# Changing a minibinder's side chains against a nucleotidyltransferase domain

The target is a polymerase beta nucleotidyltransferase domain-containing protein from the Microgenomates group.

Target sequence, possibly one domain of the protein: MTTIVQNIIPVLEKYGVKKASLFGSYARGTQDQQSDVDILIDPPAGMGIKIVHLQRDLEATLQKKVDVVSYNGISRYMKNNIMSNQVSIL

Starting minibinder, 63 residues: MSDYELFLRQLHRNYRKEVVDRFFELLKAGELSDEQIDEFRNELNRIFGGMDKEEFVEFVRSN

On the target, the site comprises a helix carrying Ile49, Ile51, Val52, His53 and Arg56, a strand from Asp67 to Ser70, and loops around Gly48 and Asn72. The binder meets it with helix 1, the end of helix 3, the following loop and helix 4. Every structure and binding outcome here is computed, not measured.

Each variant changes binder residues in the current lead, the best design so far, and is compared with that lead.

## Isoleucine 47 to histidine, phenylalanine 59 to tyrosine

Binder Ile47 rests on target Gly73 and hydrogen-bonds through its backbone to target Ser70, while Phe59 lies against target Ile49. The variant scores below the starting design, which remains the lead. It has no reliable modelled pose, so contacts cannot explain the loss, although both changes add polarity to nonpolar contacts.

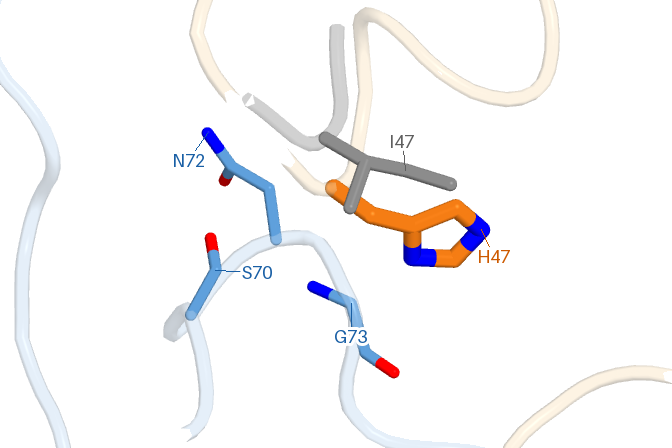
Isoleucine 47 to histidine, with the old side chain gray, the new one orange, and target Ser70, Asn72 and Gly73 blue. In every panel, a dashed line is a polar contact in that particular model; a bond that most other predictions lack is treated as absent in the text.

## Asparagine 14 to valine, methionine 51 to valine

Asn14 in binder helix 1 touches target Gly73, and Met51 in the binder loop touches target Gly48. This variant is predicted to bind more tightly and becomes the current lead. Val14 keeps its contact, while Val51 only grazes Gly48. A compact nonpolar group may suit the surface at Gly73, but neither change is tested alone.

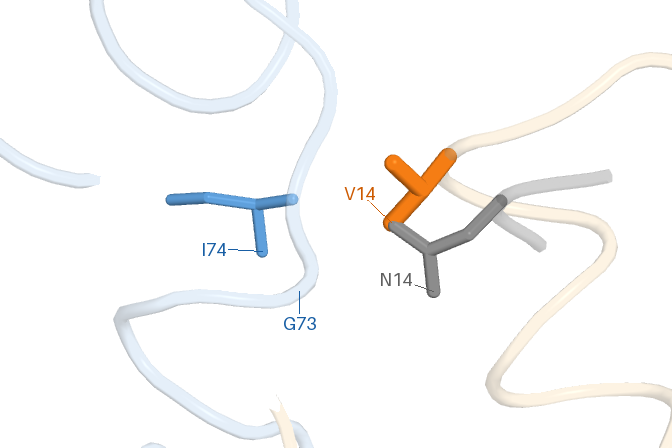
Asparagine 14 to valine, beside target Gly73 and Ile74.

## Arginine 13 to lysine, asparagine 45 to aspartate, arginine 46 to glycine

Binder Arg13 forms a salt bridge with target Asp67 and touches Val69. In binder helix 3, Asn45 has no steady partner, and Arg46 hydrogen-bonds to target Asn72. The variant scores about level with the current lead and is not kept. Lys13 retains the bridge and bonds to the target's Val68 backbone, while Gly46 keeps only the bond made by its own backbone. Gains and losses may cancel.

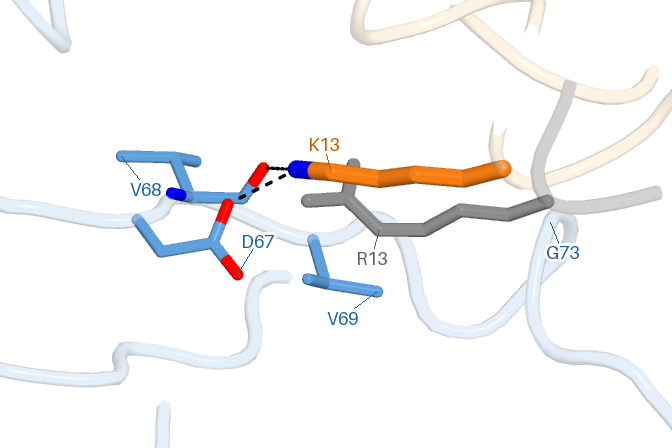
Arginine 13 to lysine, with target Asp67, Val68 and Val69.

## Aspartate 3 to asparagine, leucine 6 to tryptophan, phenylalanine 48 to tyrosine

Binder Asp3 and Leu6 both contact target Val52 and Arg56, with Asp3 pairing against the arginine's charge. Binder Phe48 covers target Gly48 and Ile51. The combination is computed to be unfavorable and is dropped. Trp6 reaches more of the target and Tyr48 keeps the old contacts, but Asn3 trades the salt bridge for a hydrogen bond. Losing that charge pair may outweigh the added packing.

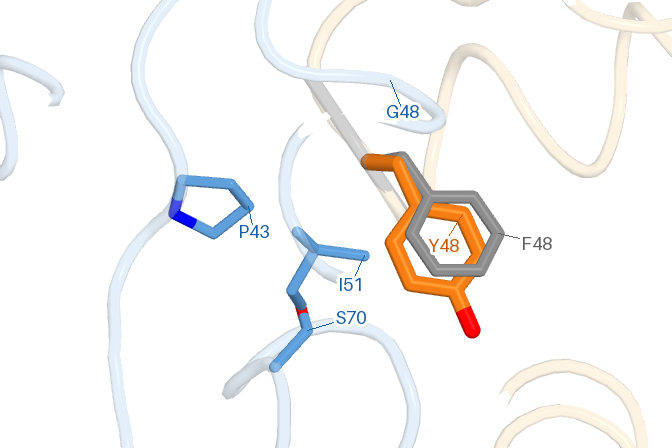
Phenylalanine 48 to tyrosine, among target Pro43, Gly48, Ile51 and Ser70.

## Arginine 46 to lysine, glutamate 55 to phenylalanine, phenylalanine 59 to histidine

Binder Arg46 bonds to target Asn72, while Glu55 and Phe59 in helix 4 lie against target Ile49. The variant scores far below the current lead, which stands. No dependable pose emerges, so a poorer fit around Ile49 is only a guess.

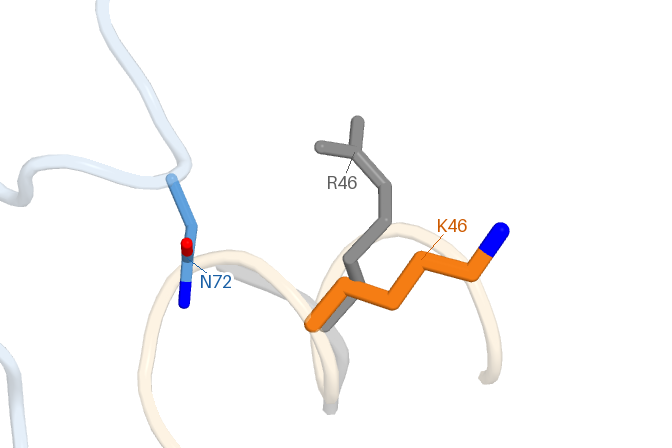
Arginine 46 to lysine, near target Asn72.

## Glutamine 10 to tryptophan, glycine 49 to aspartate, phenylalanine 56 to tryptophan

Binder Gln10 and Gly49 hydrogen-bond to the target backbone at Val68 and Gly46 respectively, and Phe56 brushes target Ile49. This variant is predicted to bind much more weakly and is discarded. Its placement is uncertain, but larger side chains could obstruct the close approach that backbone bonds require.

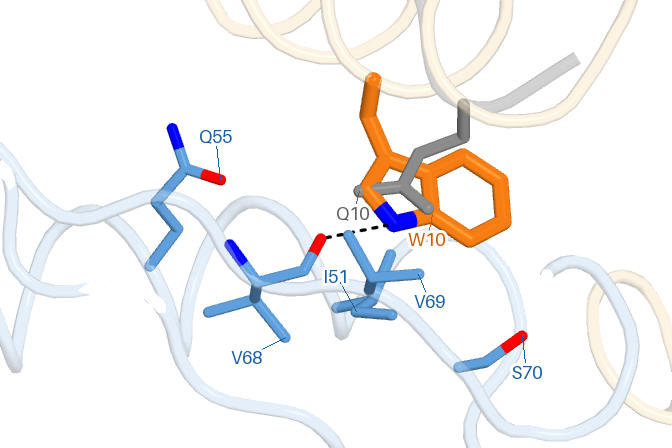
Glutamine 10 to tryptophan, with target Ile51, Gln55 and Val68.

## Serine 2 to arginine, glutamate 39 to arginine, arginine 46 to glycine

Binder Ser2 just reaches target Arg56, Glu39 has no lasting contact, and Arg46 bonds to target Asn72. The changes are computed to be favorable and are carried forward. Gly46 retains the backbone bond, and neither new arginine gains a partner. Elsewhere, binder Glu55 pairs with target Lys50 and Phe56 settles against target Ile49. The Arg46 side chain appears dispensable, though the source of the gain is unresolved.

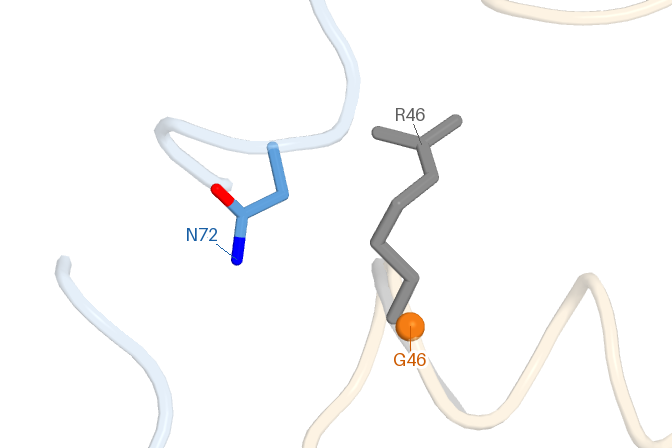
Arginine 46 to glycine, near target Asn72.

## Arginine 2 to serine, arginine 13 to lysine, phenylalanine 59 to leucine

Binder Arg2 grazes target Arg56, Arg13 bridges to target Asp67, and Phe59 meets target Ile49. The variant scores above the current lead and replaces it. Ser2 remains peripheral and Leu59 still touches Ile49, although the recently gained Glu55 and Phe56 contacts fade. Lys13 again adds a bond to the target's Val68 backbone alongside its salt bridge. That may help, but the same change brings no net gain in its earlier combination.

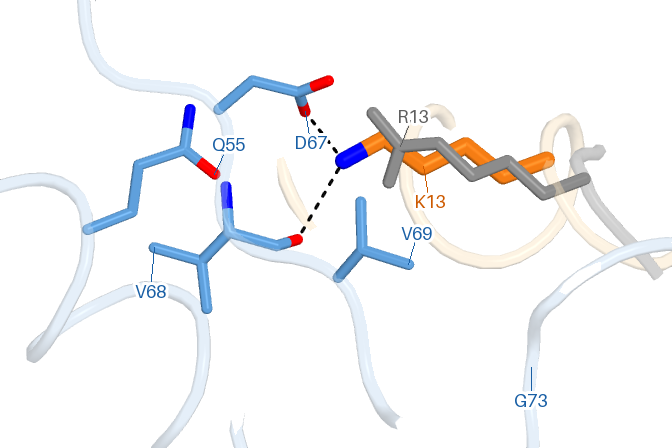
Arginine 13 to lysine, with target Gln55, Asp67, Val68 and Val69.

## Arginine 9 to aspartate, leucine 59 to tyrosine

Arg9 in binder helix 1 has no steady partner, while Leu59 contacts target Ile49. Predicted binding is much weaker, so the current lead stays. There is no trustworthy pose to inspect. Both variants carrying Tyr59 share that problem, hinting that a hydroxyl is unwelcome here, though the charge reversal at position 9 may also matter.

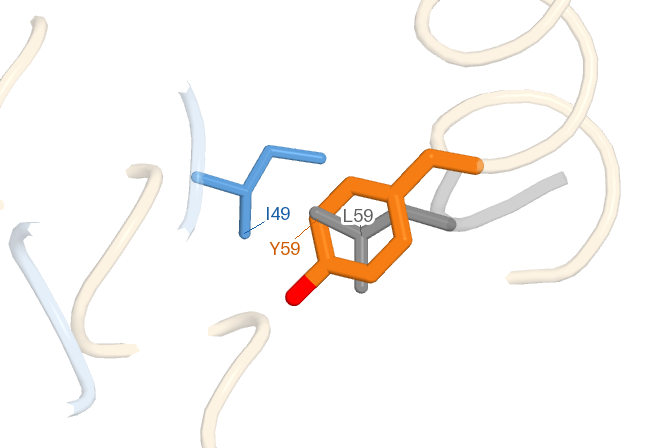
Leucine 59 to tyrosine, beside target Ile49.

## Glutamine 10 to tyrosine, valine 51 to methionine, glutamate 55 to valine

Binder Gln10 touches target Ile51 and bonds to the Val68 backbone. Binder Val51 skims target Gly48 and Ile49, and Glu55 leans on that isoleucine. The variant scores far below the current lead and is set aside. Its pose is unresolved. Since the starting design accommodates Met51, the other changes are likelier causes.

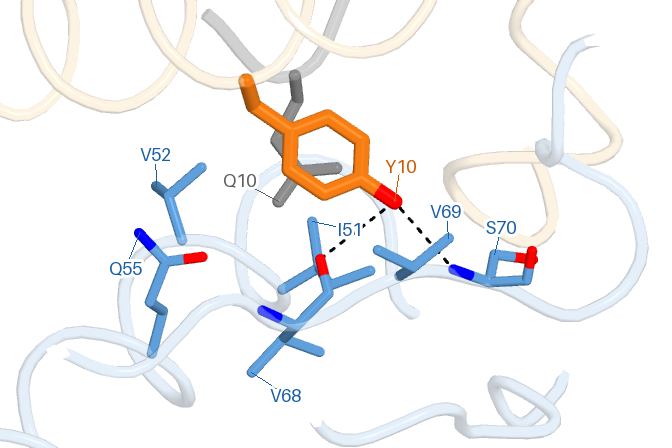
Glutamine 10 to tyrosine, among target Ile51, Val52, Gln55 and Val68.

## Aspartate 3 to glutamine, phenylalanine 7 to threonine

Binder Asp3 engages target Val52, His53 and Arg56, while Phe7 covers target Ile49 and Val52. The pair is computed to be strongly unfavorable and is not kept. The binder cannot be placed reliably, plausibly because helix 1 gives up both a charge pair and a large hydrophobic surface.

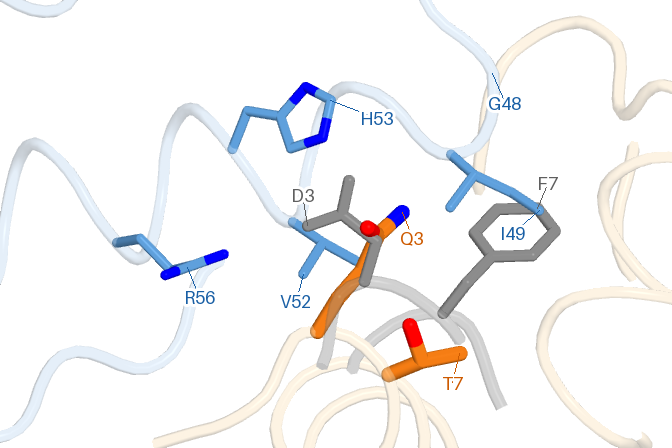
Aspartate 3 to glutamine and phenylalanine 7 to threonine, facing target Ile49, Val52, His53 and Arg56.

## Valine 14 to leucine, phenylalanine 56 to histidine

Binder Val14 sits against target Gly73, and Phe56 hardly reaches target Ile49. The variant is predicted to bind far more weakly, leaving the current lead in place. No clear pose explains this. Leucine might crowd the target loop, or histidine might disturb the binder's own packing.

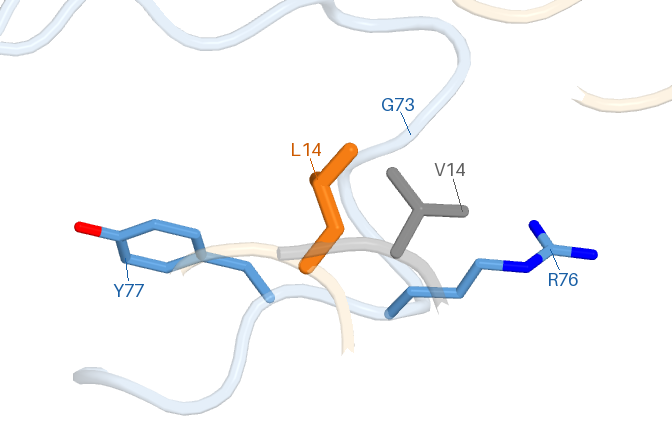
Valine 14 to leucine, near target Gly73, Arg76 and Tyr77.

## Glutamine 10 to leucine, leucine 59 to phenylalanine

Binder Gln10 bonds to the target's Val68 backbone, and Leu59 rests on target Ile49. The variant scores far below the current lead and is dropped. Leu10 touches target Ile51, Gln55 and Val68, but neither it nor Lys13 now bonds to that backbone. Phe59 contacts Ile49 as it does in earlier leads, so suspicion falls on Leu10. Covering a polar backbone group without offering it a partner is generally costly.

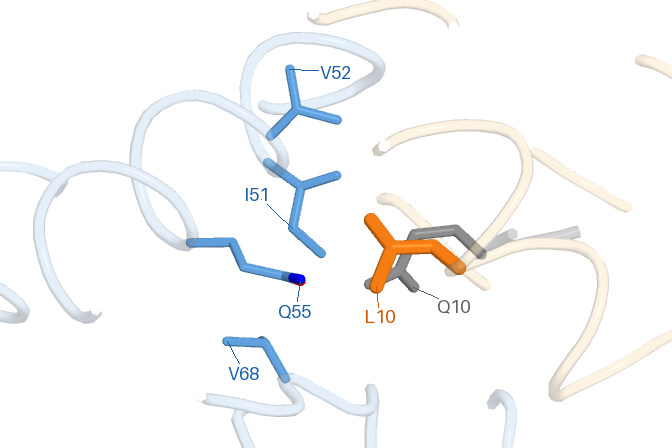
Glutamine 10 to leucine, with target Ile51, Val52, Gln55 and Val68.

## Glycine 46 to glutamate, glycine 49 to glutamate, valine 51 to tryptophan

Binder Gly46 and Gly49 bond through their backbones to target Asn72 and Gly46 respectively, while Val51 lightly touches target Gly48 and Ile49. The changes are computed to be highly unfavorable, and none is kept. The pose is uncertain. Earlier leads tolerate arginine at position 46, so the trouble may lie in the loop, where glycine permits turns that strain other residues.

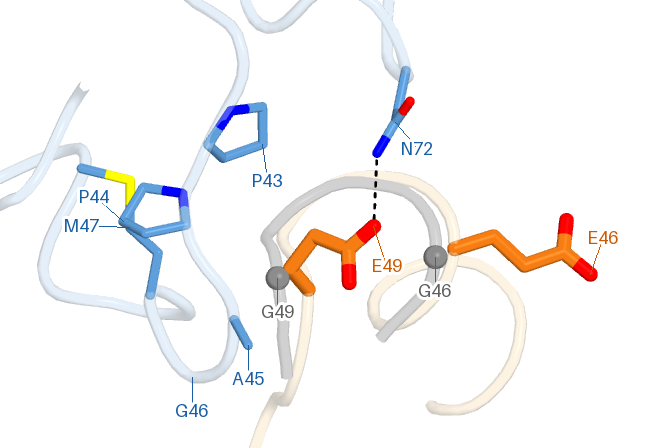
Glycines 46 and 49 to glutamate, near target Ala45, Gly46, Met47 and Asn72.

## Phenylalanine 7 to leucine, lysine 13 to arginine

Binder Phe7 covers target Ile49 and Val52, and Lys13 engages target Asp67 and Val68. This variant is predicted to bind much more weakly, and the current lead holds. Leu7 scarcely reaches either partner, while Arg13 keeps the salt bridge but lacks the Val68 bond. Because earlier leads carry Arg13, the missing aromatic ring is the likelier main cost.

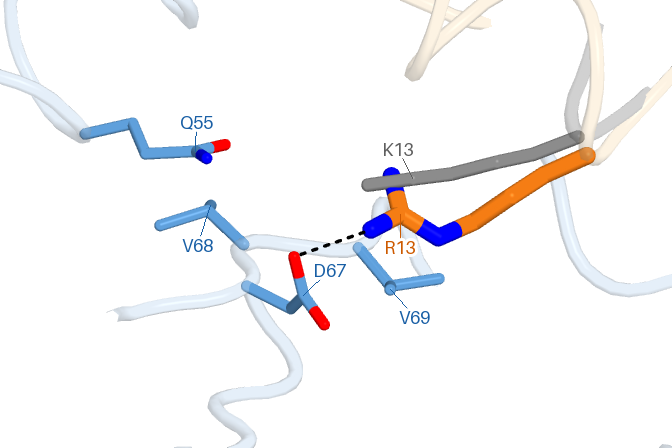
Lysine 13 to arginine, with target Asp67, Val68 and Val69.

## Leucine 8 to lysine, arginine 41 to valine

Neither Leu8 in binder helix 1 nor Arg41 in helix 3 contacts the target consistently. The variant scores above the current lead and takes its place. The new residues also lack steady contacts, but binder Phe7 now reaches target Ile51, Gly49 bonds to the target's Met47 backbone, and Val51 rests on target Gly48. The benefit is probably indirect, perhaps arising from how the binder's helices settle.

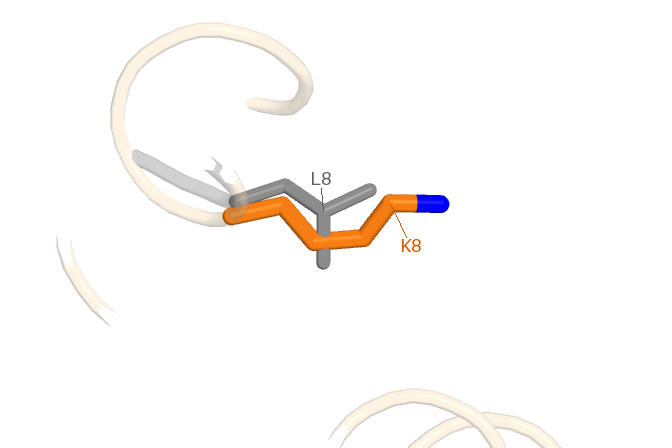
Leucine 8 to lysine, with no target residue close enough to draw.

## Isoleucine 47 to arginine, glycine 50 to histidine, glutamate 55 to isoleucine

Binder Ile47 and Gly50 make backbone bonds to target Ser70 and Gly48 respectively, and Glu55 touches target Ile49. The variant is predicted to bind more weakly and is not adopted. Arg47 adds a bond to target Asn72 and His50 one to target Ala45, but Ile55 only grazes Ile49. The binder also loses its Lys13 bond to Val68, its Gly46 bond to Asn72 and its Phe48 contact with Ile51, which may outweigh the additions.

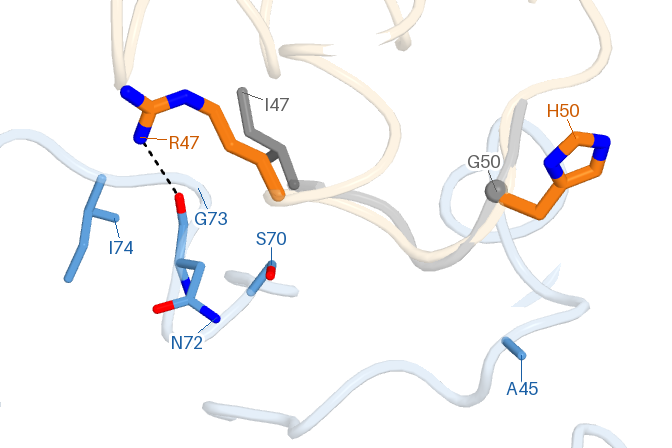
Isoleucine 47 to arginine and glycine 50 to histidine, near target Ala45, Ser70 and Asn72.

## The resulting design

The best design overall is the variant that introduces leucine 8 to lysine and arginine 41 to valine. It also inherits Lys13, Val14, Arg39, Gly46, Val51 and Leu59. It scores far above the start, and its interface is predicted with confidence.

Final sequence: MSDYELFKRQLHKVYRKEVVDRFFELLKAGELSDEQIDRFVNELNGIFGGVDKEEFVELVRSN

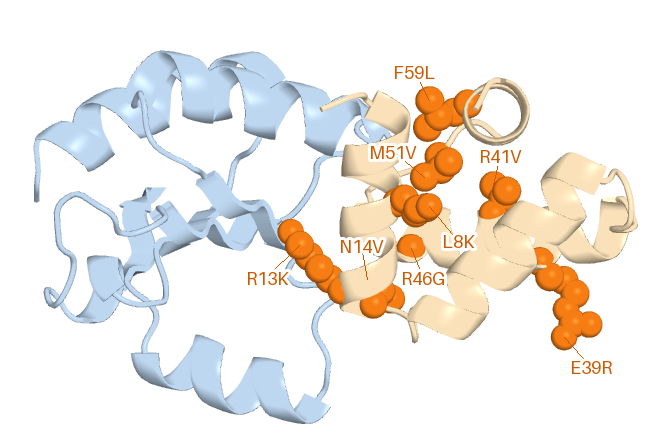
The final complex, with the target pale blue, the binder pale orange and side chains that differ from the start as orange spheres.

## What this target wants from a binder

Every variant combines changes, so preferences at single positions are inferences. Against the target helix, the predictions favor an acidic residue at binder position 3 for target His53 and Arg56, leucine at 6, and phenylalanines at 7 and 48 over the hydrophobic patch of Ile49, Ile51 and Val52. Binder Glu55 and a nonpolar residue at 59, such as leucine, add cover for Ile49.

Along the target strand, they favor polar partners: glutamine at 10 for the Val68 backbone and a positive charge at 13 for Asp67, with lysine able to serve both. Against the target loops, they favor a compact valine at 14 and backbone hydrogen bonds from binder positions 46 to 50, with glycine kept at 49 and 50.

The predictions disfavor combinations that neutralize binder Asp3, shrink Phe7, put aromatic or aliphatic groups at 10, place acidic residues at 49 or bring polar rings to 59. Extra contacts do not appear to make up for losing the key hydrogen bonds and charge pairs.